User: How can a small helical binder grip a surface that mixes greasy side chains, charges and exposed loop backbone? The target is a histidine phosphatase family protein from Chloroflexota.

Target: MTSPEVVDSIAERLAMVPAEGDVALIVRHAERGEIPSGEFGTDVPLTARGVADAQRLGAALRSVREQVSTVSSPVLRCVQTAEAILRGGGLPGVAALDRMLGDPGPFVVDPEVSGKLFLQTGKFEIVHRQLSDAEPPPGMRLMAEGIELLLCPTTDNLGNQGRLNVYVTHDAVLSVLAATPFRSPLKTTGWPQYLEGLLLWRTAGLLQFSWRAFERASYSMRG

Starting minibinder: MSERERRDEAALRRMYELYRRVAKRRGLPEMSFEEFERYVRRKAEKNGRNINRILANFVLKLL

In silico complex, binder last:
């Protein structure tokens, strides 16, 4: 799916959510420059196309929802994405920052240990291990704990004021979040493209998840 | 008990404490650890999934 198709898909899926309810959208940052091997690329910015795509996403989101806010990983490319979304939507302001979205994200306990593993084995293998193994990779917490750390505050904010809260994160974090509600293998759920996103909202006490055009999941717990 | 079984047990106890905190916050009845463990293990056996994936989905049910 190309970046224009990703933006249109998010806007179409968002439009299908009841307008009065709050919605969370968790997205991968936009297109960035190349990250040299053996580096995290913390200072690698978005490409010009990445900025334009994020602005187009912002405009598309605002065509559906009047109230849009952003929270971002503190990593440069995520901040740039969040701010481009605001600008594209004609909104003032600066993205709020949250380290549960990245640097280090919700799954890391020891960044030195997990960072070395990331550089040695790569993000795909780490996510595969997170989703496949009962034991977390070195330097990381249990996947379920990380999911609670990120999604509990995200879902606690879901009321009925028609707000769209956009959370800008990294592909490795989003991959885990997208795979979990659908109980699918990673290769079936797919790796997030730039600006691809997971929608979350609540209807009649049921937490709803939407990923790509074909996947929805509903969750609730009763005592 | 194998090393894997000990690590699974430790993971289950950590998730049980998380479950209890969330259930208390939501005003839900609390299962005993033994009931919680049986639930999680039956789901894993029935669905062929590792316990970590089952626990993650359980968290989603609590949110």
């Amino acid at each position: 799916m190309t970046s224009p198709e990703v933006v249109d898909s998010i806007a179409e899926r968002l439009a299908m959510v009841p307008a009065e309810g709050d919605v969370a959208l968790i997205v991968r940052h936009a297109e960035r420059g190349e990250i040299p091997s053996g580096e995290f690329g913390t200072d690698v910015p978005l490409t010009a196309r990445g900025v334009a795509d994020a602005q187009r996403l912002g405009a598309a989101l605002r065509s559906v929802r009047e109230q849009v806010s952003t929270v971002s990983s503190p990593v440069l490319r995520c901040v740039q994405t969040a701010e481009a979304i605001l600008r594209g939507g004609g909104l003032p302001g600066v993205a709020a920052l949250d380290r549960m979205l990245g640097d280090p994200g919700p799954f890391v306990v020891d960044p030195e240990v997990s960072g070395k593993l990331f550089l040695q084995t790569g993000k795909f293998e780490i996510v595969h291990r997170q989703l496949s193994d009962a034991e977390p990779p070195p330097g990381m917490r249990l996947m379920a704990e990380g999911i609670e750390l990120l999604l509990c505050p995200t879902t606690d904010n879901l009321g009925n004021q028609g707000r769209l809260n956009v959370y800008v994160t990294h592909d490795a974090v989003l991959s885990v979040l997208a795979a979990t509600p659908f109980r699918s293998p990673l290769k079936t759920t797919g790796w997030p493209q730039y600006l691809e996103g997971l929608l979350l909202w609540r209807t009649a006490g049921l937490l709803q998840f939407s990923w790509r055009a074909f996947e929805r999941a509903s969750y609730s717990m009763r005592g | 008990m194998s090393e894997r079984e000990r690590r699974d047990e430790a993971a289950l106890r950590r998730m049980y404490e998380l479950y209890r905190r969330v259930a208390k916050r939501r005003g839900l009845p609390e299962m005993s650890f033994e009931e919680f463990e049986r639930y999680v293990r039956r789901k894993a056996e029935k669905n062929g999934r590792n316990i970590n994936r089952i626990l993650a989905n359980f968290v989603l049910k609590l949110l």

Reply: It has to bury the greasy parts without stranding polar groups. The structures and binding outcomes here are all predictions, with no measurement behind them. Residues numbered up to 63 are the binder's, and higher numbers are the target's. Each trial is compared with the baseline, the best design so far.

User: The first trial is R4K with D8Q, in helix 1. R4 has no steady contact, and D8 grazes A134. Is the variant a poorer predicted binder?

Reply: No, an equivalent one, so the baseline stays. K4 only brushes E135 and Q8 brushes A134, probably too lightly to matter.

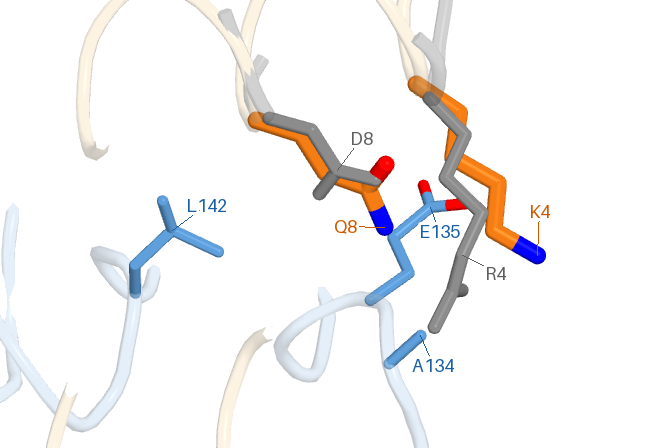
R4K and D8Q near target A134, E135 and L142, with old side chains gray, new ones orange and target residues blue. The close-ups each come from a single predicted structure, whose polar contacts are dashed; the discussion ignores those that don't recur across predictions.

User: R21 in helix 1 has no steady contact, while N57 in helix 3 rests on R183 and hydrogen-bonds to Y219. True or false: R21K with N57Q is predicted to favor binding.

Reply: True, and both are kept. K21 makes no steady contact either, but Q57 lies against T180 and Y219 and hydrogen-bonds to the backbone of T180 and F182. Its extra reach may explain the gain.

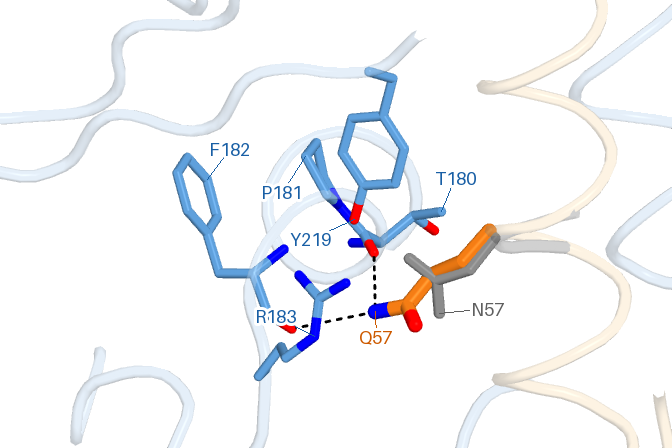
N57Q near target T180, F182, R183 and Y219.

User: In helix 3, N52 bonds to the Q130 and D133 backbone, A56 touches A144, and L60 nestles among T180, P181, F209 and Y219. Could N52L, A56V and L60I tighten the modelled hold?

Reply: No, it is far looser, with no reliable placement of the binder. Branching near the backbone at 56 and 60 may crowd the interface, though N52L could also contribute.

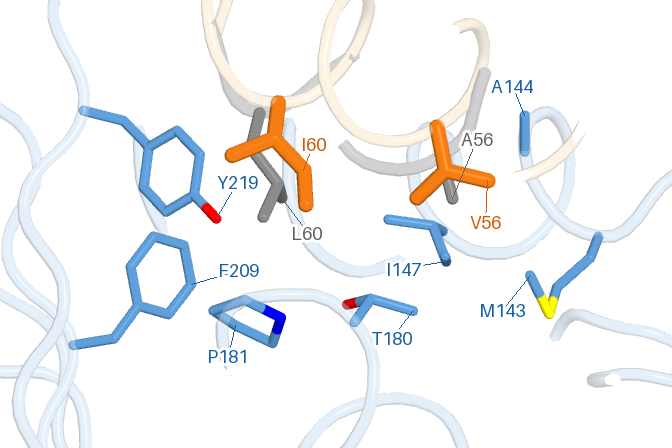
A56V and L60I near target A144, T180, P181 and F209.

User: L60 sits in that pocket, and the terminal L63 touches L151, C152, T155 and L207. Tighter or looser predicted binding after L60M and L63F?

Reply: Much looser. M60 gains I147 and L151 but leaves Y219, while F63 gains E148 and loses T155 and L207. Both remain hydrophobic, so shape seems to matter.

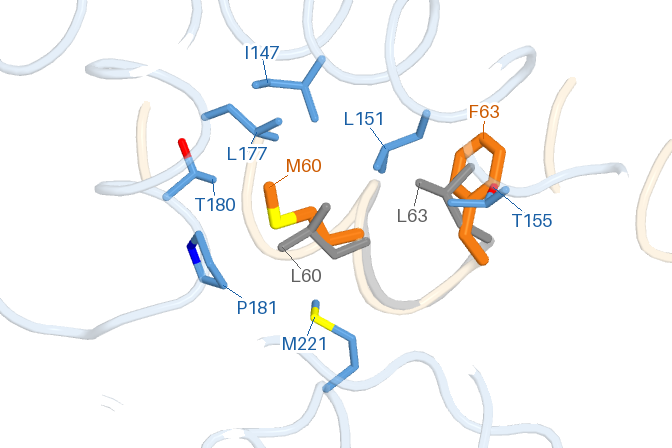
L60M and L63F near target I147, L151, T155 and P181.

User: A56 touches A144, K61 touches S220 and pairs backbones with M221, and L62 leans on M221. What do A56G, K61Y and L62V do to predicted binding?

Reply: It becomes much weaker, and no dependable pose emerges. Glycine and valine both favor helices less than the residues they replace, which may unsettle helix 3.

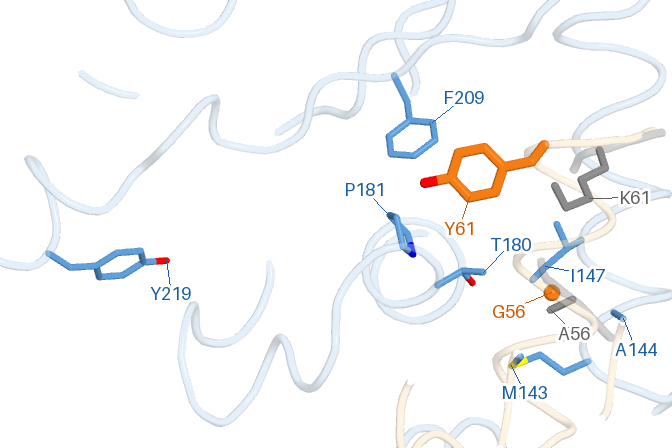
A56G and K61Y near target A144, F209 and Y219.

User: M15 in helix 1 covers L142 and A144, and L62 leans on M221. Do M15L and L62Q make a poorer predicted binder?

Reply: Yes, far poorer. L15 keeps only L142, and Q62 has no steady partner. Losing hydrophobic cover on M221 may hurt, but the two effects cannot be separated.

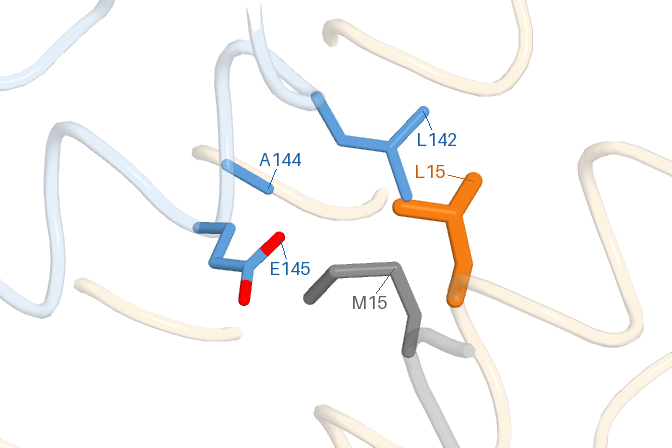
M15L near target L142, A144 and E145.

User: In helix 1, R7 touches E135, and R26 pairs with D156 near the like-charged R202. Loop residue N50 bonds to the L131 backbone. True or false: R7K, R26K and N50S should favor binding in the model.

Reply: True, and all three join the baseline. K7 forms a salt bridge with E135, K26 loses the one with D156, and S50 keeps the backbone bond. That exchange does not clearly explain the gain.

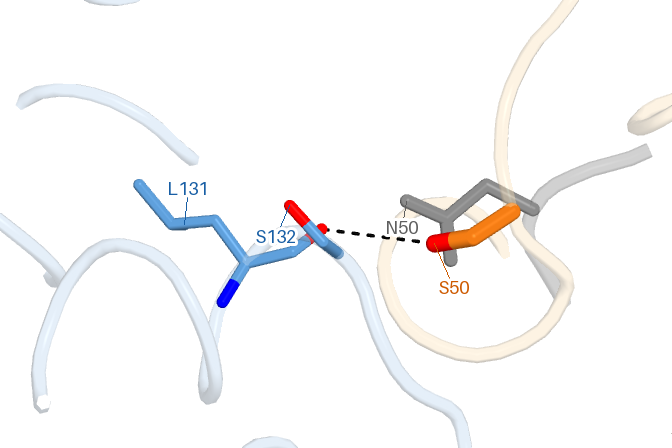
N50S near target L131 and S132.

User: A11 and M15 both touch L142, and M15 also reaches A144. Could A11V with M15G give a tighter predicted hold?

Reply: Yes, and both carry forward. V11 spans E135 and L142, G15 hardly makes contact, and L18 now meets A144 and E145. Shifting bulk from 15 to 11 may let helix 1 settle better.

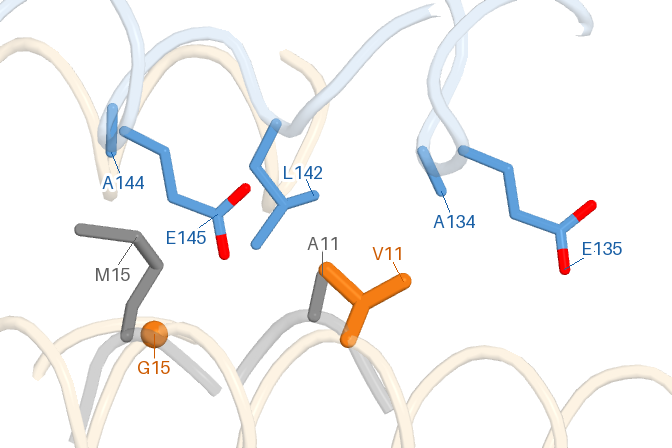
A11V and M15G near target E135, L142, A144 and E145.

User: R4 has no steady partner, and V11 touches E135 and L142. Is modelled binding tighter or looser after R4F and V11I?

Reply: Neither, really, so the baseline stands. F4 finds no partner, and I11 adds A134, apparently to little effect.

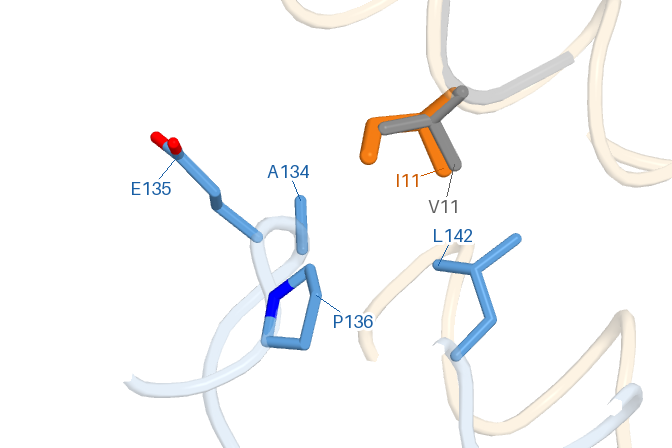
V11I near target A134, E135 and L142.

User: S50 bonds to the D133 backbone, L60 touches T180, P181 and F209, and L62 now just grazes M221. How do S50Y, L60F and L62R affect predicted binding?

Reply: It weakens. Y50 rests on S132 and D133 without the bond, and R62 still grazes M221. F60 reaches L151, L200, L207 and Y219 but leaves F209, so the ring may fit awkwardly despite touching more.

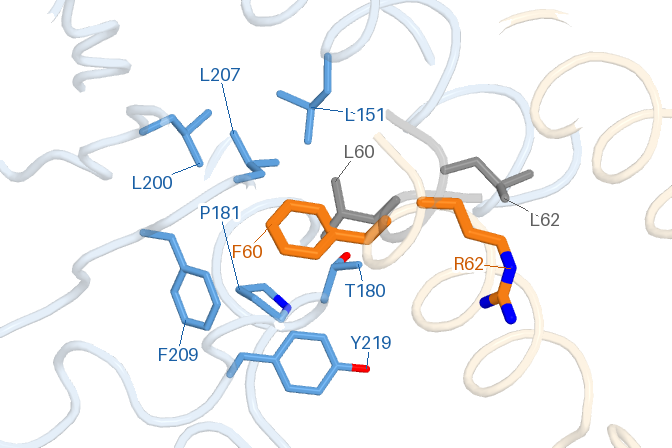
L60F and L62R near target L151, L200, L207 and F209.

User: R53 in helix 3 bonds to the A179 backbone, with S50 on D133 and L60 in its pocket. Do S50Y, R53E and L60F make a poorer predicted binder?

Reply: Yes, a poorer one. Y50 touches S132, E53 loses the backbone bond, and F60 again leaves F209. Either S50Y or L60F could be a shared cause.

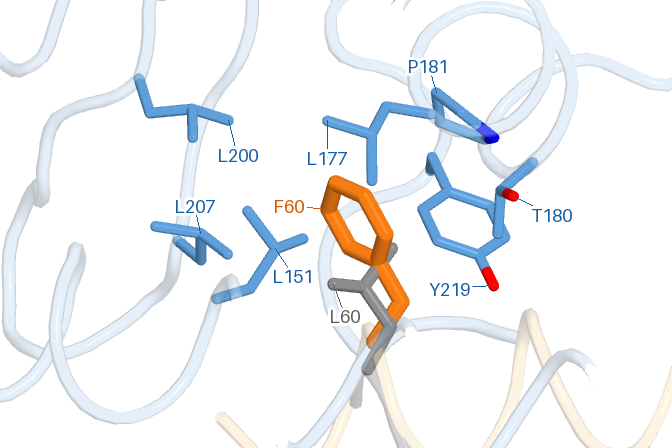
L60F near target L151, P181, L200 and L207.

User: Loop residue L28 skims M221 and R222, while S50 and R53 make those backbone bonds. True or false: L28E, S50Y and R53V are expected to favor binding.

Reply: False; predicted binding is about the same, and none is kept. E28 skims M221, Y50 touches S132, and V53 meets M143. Both bonds seem dispensable here, which points toward L60F in the previous two trials without proving it.

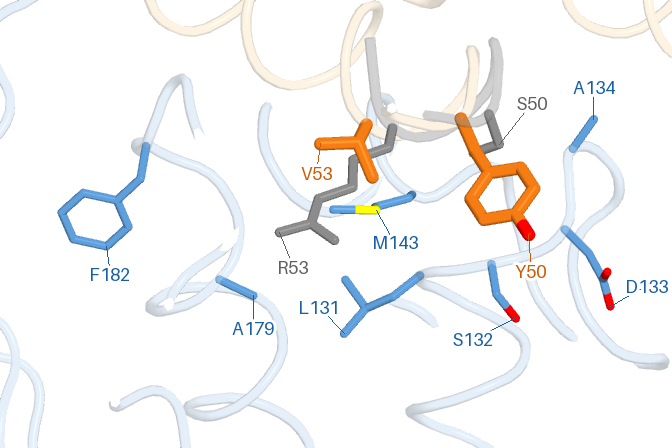
S50Y and R53V near target S132, M143 and A179.

User: In helix 1, V22 brushes E148 and R25 forms a salt bridge with it. L28 skims M221 and R222. Could V22A, R25I and L28A tighten the computed hold?

Reply: No, it loosens. None of the three keeps a steady contact, and K26 loses a salt bridge it had regained with D156. Weaker pairing with this acidic stretch is a plausible cause.

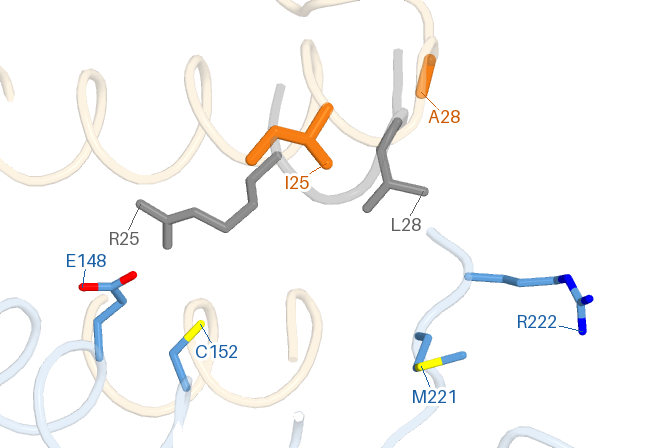
R25I and L28A near target E148, M221 and R222.

User: D8 grazes A134, loop residue R49 bonds to the F182 and R183 backbone, and Q57 bonds to that of T180. Tighter or looser predicted binding after D8N, R49L and Q57E?

Reply: Neither, so the baseline holds. N8 still grazes A134, and L49 only rests on R183. E57 gains a salt bridge with R183 and a hydrogen bond to Y219, perhaps offsetting the lost backbone bonds.

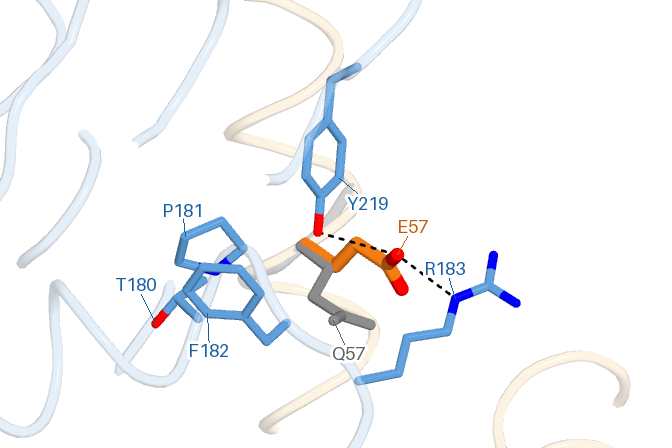
Q57E near target T180, R183 and Y219.

User: V11 touches E135 and L142, and L28 skims M221 and R222. What follows for modelled binding from V11I with L28N?

Reply: No real change, and neither is adopted. I11 again adds A134, while N28 loses contact, suggesting that 28 contributes little.

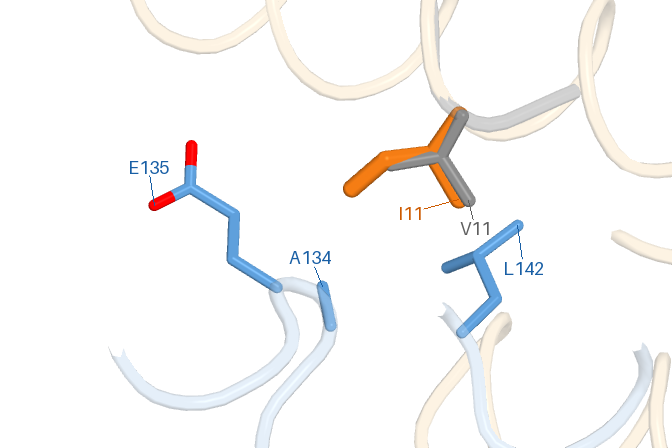
V11I near target A134, E135 and L142.

User: N47 in helix 2 has no steady contact. In helix 3, N52 touches A134 and bonds to the D133 and M143 backbone, and L55 grazes A144. Do N47Q, N52A and L55I make a poorer predicted binder?

Reply: No, a better one, which becomes the baseline. Q47 brushes R183, A52 keeps A134, and I55 sits against A144. Close nonpolar packing may outweigh the lost hydrogen bonds.

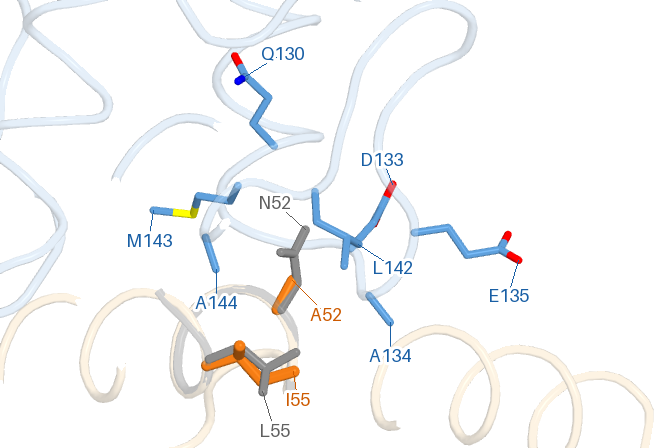
N52A and L55I near target D133, A134, M143 and A144.

User: K7 touches E135, R25 now pairs with D156, and I55 sits against A144. True or false: K7R, R25L and I55K are predicted to favor binding.

Reply: False; they strongly disfavor it in the model, leaving no trustworthy pose. Earlier designs accommodate R7, so suspicion falls on removing the charge at 25 or placing one against A144.

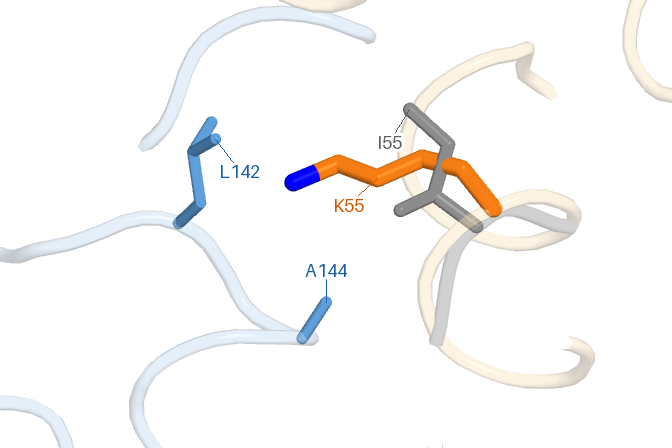
K7R, R25L and I55K laid onto the baseline pose, showing I55K near target L142 and A144.

User: Which design is best overall, and what does this target want?

Reply: The best is the baseline reached with N47Q, N52A and L55I. It is predicted to bind far better than the start, with a confidently modelled interface.

Final design: MSERERKDEAVLRRGYELYRKVAKRKGLPEMSFEEFERYVRRKAEKQGRSIARIIAQFVLKLL

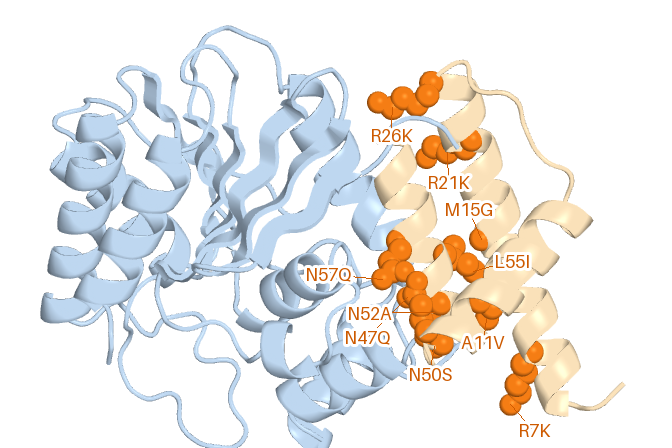
The whole final complex, with the target pale blue, the binder pale orange and side chains that differ from the start as orange spheres.

Since the substitutions come in groups, individual preferences are inferences. On helix 3, the predictions favor leucine at 60 against T180, P181 and F209, with leucine at 63 against L151 and C152. They favor alanine at 52 and 56 and isoleucine at 55 over the A134, M143 and A144 surface. Position 57 suits a polar side chain long enough to reach the T180 backbone or R183.

On helix 1, they favor valine or isoleucine at 11 against L142, alongside glycine at 15 and leucine at 18. Positive side chains at 14, 21, 25 and 26 meet the acidic E145, E148 and D156.

The changes to avoid are those seen in variants with weaker predicted binding: replacing L60, A56 or L62, putting phenylalanine at 63, charging position 55, or removing the charge at 25.